Reading substitutions in an antibody Fv against an S4 domain protein

The target is an RNA-binding S4 domain-containing protein from Sphingomonadales: MRIDRLLWMLRMAKTRSQAQALVAKGHVRLNGRRVLRAACGVGTGDVLVLPMASGVRVIAIDALPARRGPADEARRHYHEIESVSQQATDA

The starting Fv, with its VH and VL chains each numbered sequentially, is: VH: QVQLVQSGAEVKKPGSSVKVSCKASGYTFSKYAIHWVRQAPGQGLEWMGEIISRFGILDYNQRFKGRVTITADESTSTAYMELSSLRSEDTAVYYCARAINLFRGELDIWGQGTLVTVSS VL: DIVMTQTPLSLSVTPGQPASISCRSSQSLSSEILKDFLHWYLQKPGQSPQLLIYEVSNRASGVPDRFSGSGSGTDFTLKISRVEAEDVGVYYCMQYSYLPGTFGQGTKLEIK

Every structure and binding outcome here comes from computation, not measurement.

Is VL I33L, in CDR-L1, bad news for binding? No, the prediction is neutral, and the starting design remains the baseline. Isoleucine rests against target A13, Q18, L22 and M52. Leucine, similarly sized and hydrophobic, keeps the first three contacts and trades the last for a hydrogen bond between its backbone and that of target A53.

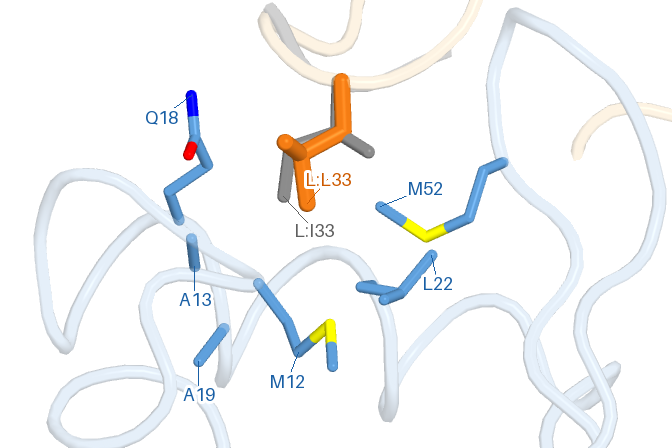
VL I33L is shown with the old side chain gray, the new one orange, and target residues, including A13, Q18, L22 and M52, blue. The close-ups each come from a single predicted structure, whose polar contacts are dashed; the discussion ignores those that don't recur across predictions.

How would you describe the impact of VL Y96R, in CDR-L3? Negative, by the prediction. Tyrosine lies against target H27 and hydrogen bonds to it through its backbone. The variant cannot be placed reliably, so a need for the aromatic ring is only an inference.

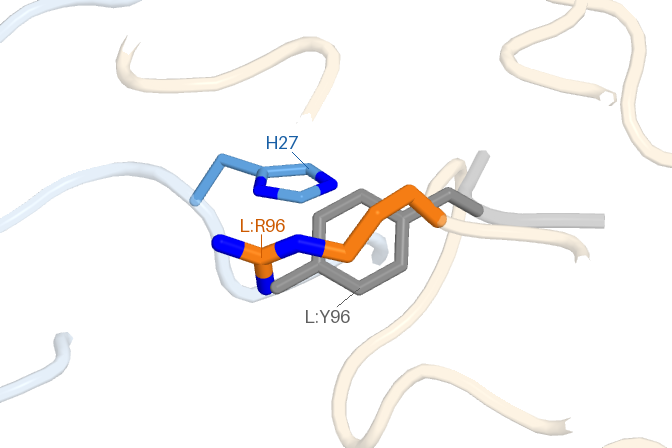
VL Y96R is shown beside target H27.

Would you agree that VH N101H in CDR-H3, together with VL Y98Q in CDR-L3, beats the baseline? The prediction disagrees: binding is weaker. VH N101 touches target Q86 and Q87 and hydrogen bonds to the latter's backbone, while VL Y98 covers target A24 and K25. The new arrangement is uncertain, and neither substitution can be blamed alone.

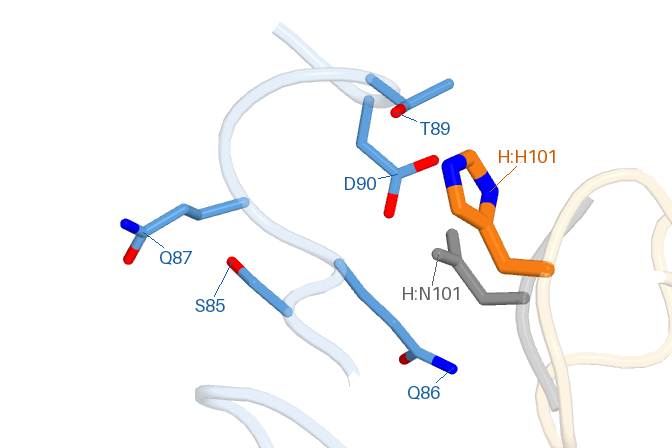
VH N101H is shown near target Q86 and Q87.

True or false: with VL L34Q, in CDR-L1, the Fv binds less well than the baseline? False; predicted binding improves, and this variant becomes the baseline. Leucine touches target L22 and M52. Glutamine keeps the L22 contact and hydrogen bonds to the backbone of target P51, suggesting that this spot rewards a polar tip.

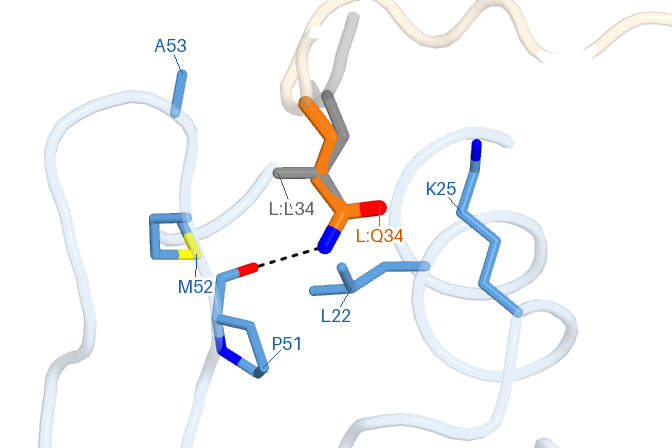
VL L34Q is shown with target L22, P51 and M52.

Would the Fv bind better or worse after VL Q34F? Worse, the model suggests, so glutamine stays. Phenylalanine touches target L22, P51 and M52, but its ring cannot supply the hydrogen bond. Extra hydrophobic contact seems a poor exchange.

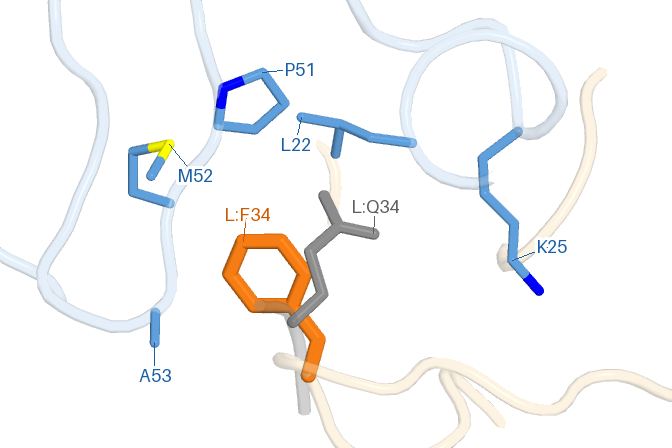
VL Q34F is shown with target L22, P51 and M52.

Does VL K35P, in CDR-L1, spell trouble? No, predicted binding rises, and proline joins the baseline. Lysine only grazes target A53 and Q86, whereas proline settles against A53. Its ring may also steady the loop by restricting the backbone.

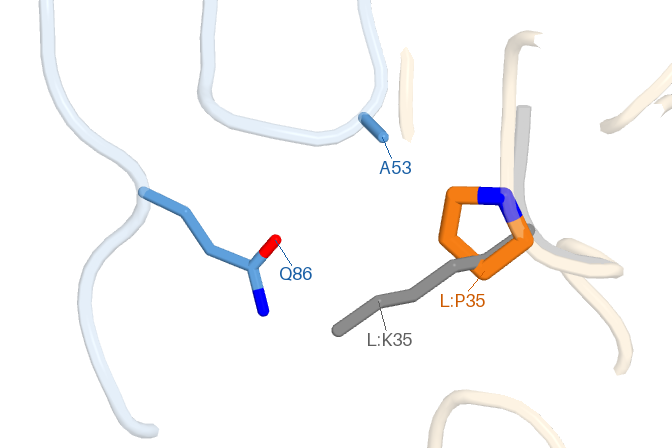
VL K35P is shown near target A53 and Q86.

What impact would you expect from VH D59N in CDR-H2 plus VL E32Y in CDR-L1? A strongly negative one is predicted. VH D59 forms a salt bridge with target R29, and VL E32 touches and hydrogen bonds to target Q18. Both negative charges disappear, but with two substitutions and no dependable structure, the cause remains open.

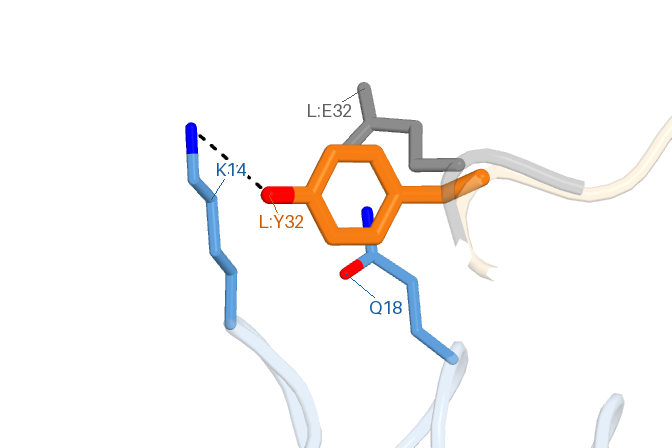
VL E32Y is shown with target K14 and Q18.

Suppose someone claims that VH D59W alone makes a better binder. Do you agree? You should not, as computed binding is far worse. The variant's placement is unclear, but a bulky, neutral tryptophan cannot pair charges with target R29, which plausibly explains the loss.

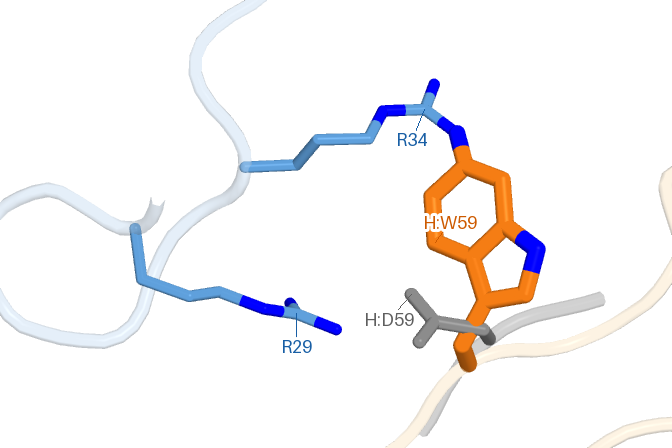
VH D59W is shown with target R29 and R34.

Is it true that VH I100R in CDR-H3, combined with VL I33L, falls short of the baseline? No; predicted binding is better, and both are carried forward. VH 100 shifts its contact from target T89 to A88, and framework residue VL Y54 also leaves T89. VL 33 exchanges target M52 for A13 and keeps its other contacts. The earlier neutral result for VL I33L hints that arginine helps, but the baseline has changed and arginine is not tested alone.

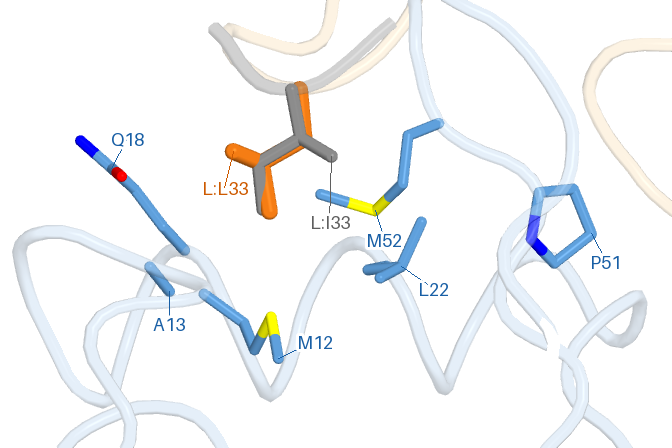
VL I33L is shown among target A13, Q18, L22 and M52.

Does the Fv bind better or worse with VH I57Q in CDR-H2 and VL E32H? Far worse, according to the prediction. Glutamine retains isoleucine's contact with target R29, adds a hydrogen bond to it and reaches target G32. Histidine still touches target Q18 but lacks glutamate's hydrogen bond. Target H27 also loses its contacts with VH F103 and VL S97. These losses may outweigh the gains, though neither substitution is isolated.

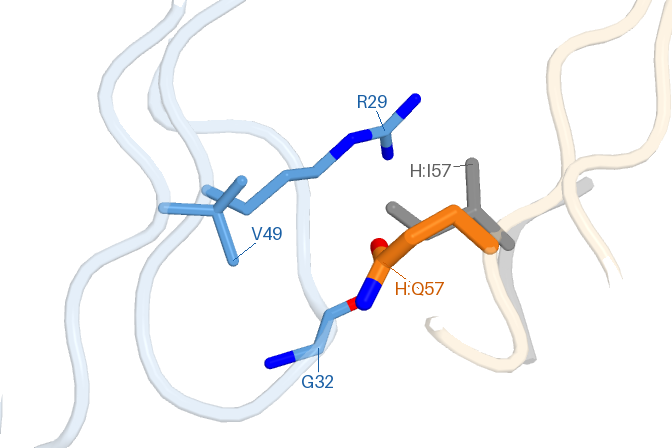
VH I57Q is shown with target R29, G32 and V49.

Is VH F55H, in CDR-H2, bad news? Yes, predicted binding suffers badly. Phenylalanine sits against target V56 and V58, while the smaller, more polar histidine merely brushes target E82. The same two contacts with target H27 vanish. The valines appear to need a hydrophobic partner.

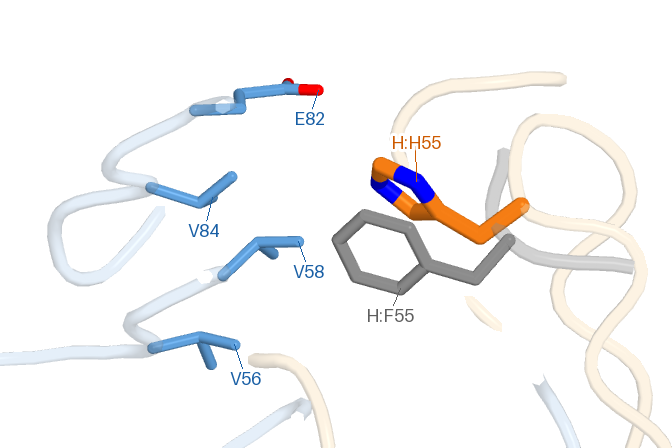
VH F55H is shown with target V56, V58 and E82.

How would you rate the effect of VH F103L, in CDR-H3? Sharply negative, in the model. Phenylalanine spans target H27, V49, P51 and V56, but leucine reaches only the last two. VH N101 also loses its hold on target Q86 and Q87. Hydrophobicity apparently is not enough without the ring's breadth.

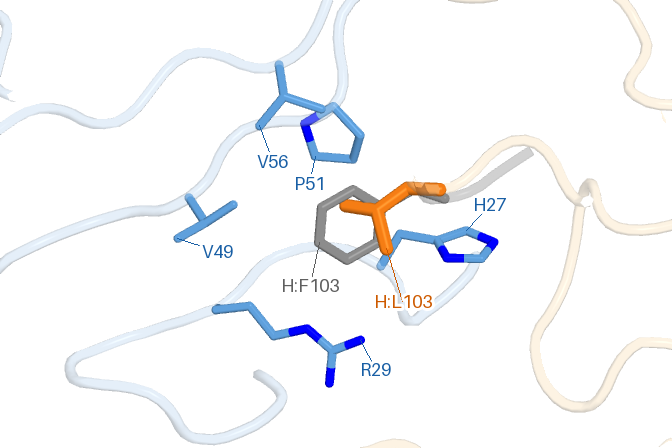
VH F103L is shown among target H27, V49, P51 and V56.

Agree or disagree: VL F37N, in CDR-L1, improves on the baseline? Agree; it is predicted to bind better and is kept. Neither side chain has a lasting contact with the target. However, the backbone of VL S30 gains a hydrogen bond to target K25, so the benefit may come indirectly through the loop's shape.

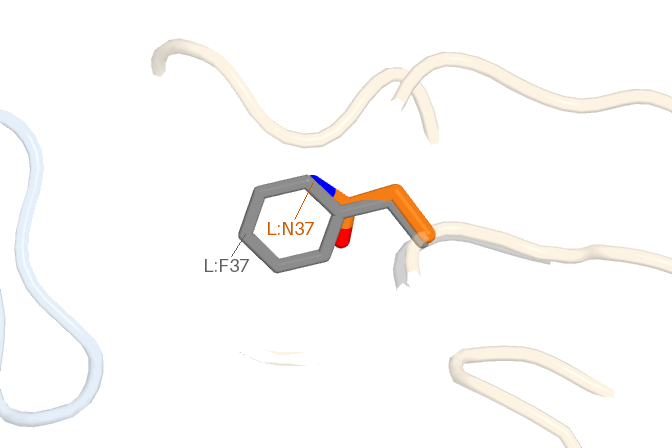
VL F37N is shown with no target residue close enough to draw.

True or false: VL S30Q, in the same loop, weakens binding? False; predicted binding is about equal, and the baseline keeps serine. Both residues hydrogen bond to target K25 through their backbone, which probably makes the side chain less important.

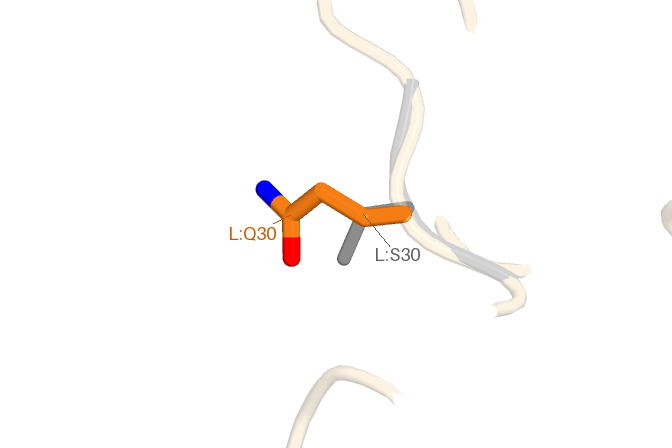
VL S30Q is shown without any target residue in drawing range.

Would the Fv bind more or less tightly after VH R104Y, in CDR-H3? Much less tightly, the computation says. Arginine hydrogen bonds to the backbones of target M52 and A53 and leans on target Q86. Tyrosine keeps all but the A53 bond, while VH F103 loses target H27. New contacts with target D90 and A91 do not seem to compensate. Arginine's several hydrogen bond donors may suit this backbone better than a single hydroxyl.

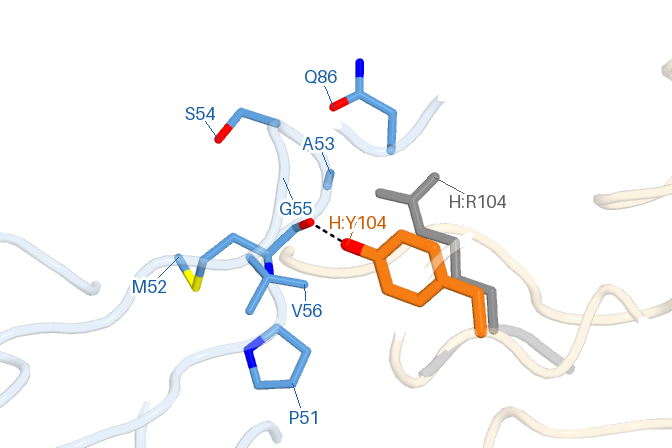
VH R104Y is shown with target M52, A53 and Q86.

Is VH F103L bad news on a baseline that now carries VL N37? Yes, predicted binding drops steeply. Of phenylalanine's partners, leucine keeps only target P51. The hydrogen bonds from VL Q34 to target P51 and from VL S97 to target H27 also go, suggesting that the ring supports neighboring contacts.

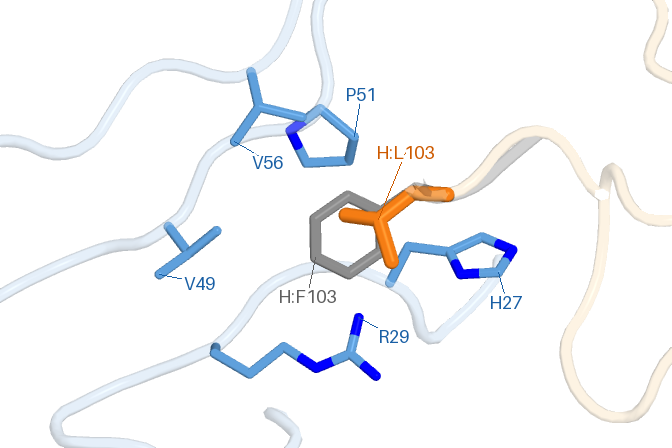
VH F103L is shown beside target H27, V49, P51 and V56.

How would you describe the impact of VH R104T? Strongly negative, as modelled. Threonine scarcely reaches target Q86 and makes neither of arginine's bonds to the target backbone, probably because it is too short. Hydrogen bonds from VH R100 to target A88 and from VL S30 to target K25 disappear too.

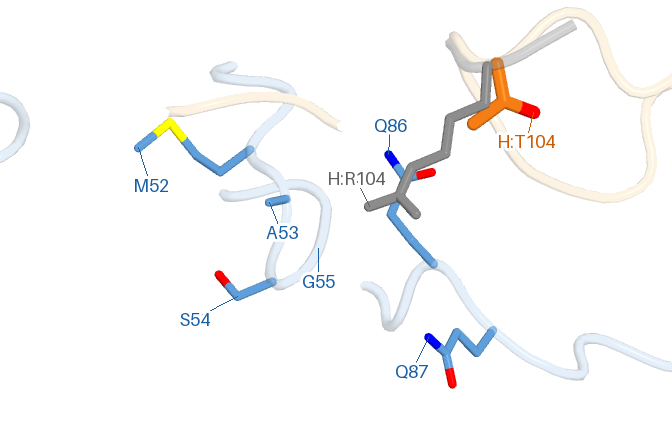
VH R104T is shown near target M52, A53 and Q86.

The best design overall carries VH I100R with VL I33L, L34Q, K35P and F37N. It has a confidently modelled interface and is predicted to bind far better than the start. Its sequence is: VH: QVQLVQSGAEVKKPGSSVKVSCKASGYTFSKYAIHWVRQAPGQGLEWMGEIISRFGILDYNQRFKGRVTITADESTSTAYMELSSLRSEDTAVYYCARARNLFRGELDIWGQGTLVTVSS VL: DIVMTQTPLSLSVTPGQPASISCRSSQSLSSELQPDNLHWYLQKPGQSPQLLIYEVSNRASGVPDRFSGSGSGTDFTLKISRVEAEDVGVYYCMQYSYLPGTFGQGTKLEIK

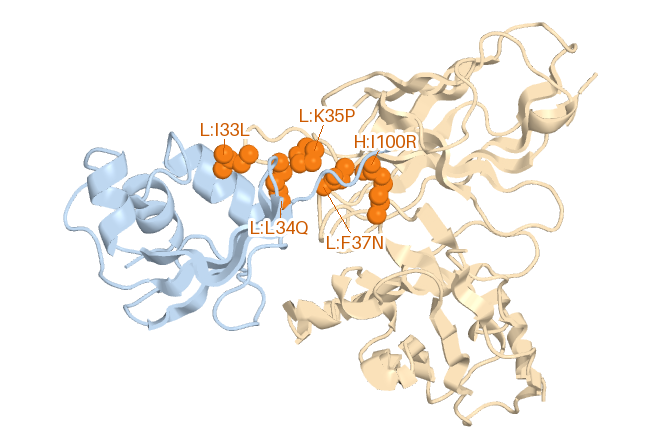
The final complex is shown with the target pale blue, the Fv pale orange and the side chains that differ from the start as orange spheres.

For this target, the predictions favor a broad aromatic ring at VH 103 across target H27, V49, P51 and V56, and a hydrophobic ring at VH 55 against target V56 and V58. They favor arginine at VH 104 for the backbone of target M52 and A53, and aspartate at VH 59 opposite target R29. Tyrosine at VL 96 is preferred to arginine beside target H27.

In CDR-L1, they favor glutamine at VL 34 to bond with the target backbone, proline at VL 35 and asparagine at VL 37, while VL 33 accepts leucine or isoleucine and VL 30 accepts serine or glutamine. Support for VH I57, R100 and N101 and for VL E32 and Y98 is less direct, since each changes only as part of a pair. The predictions argue against shrinking the contacting rings, removing the charge at VH 59 or 104, or trading a well-placed hydrogen bond for hydrophobic bulk.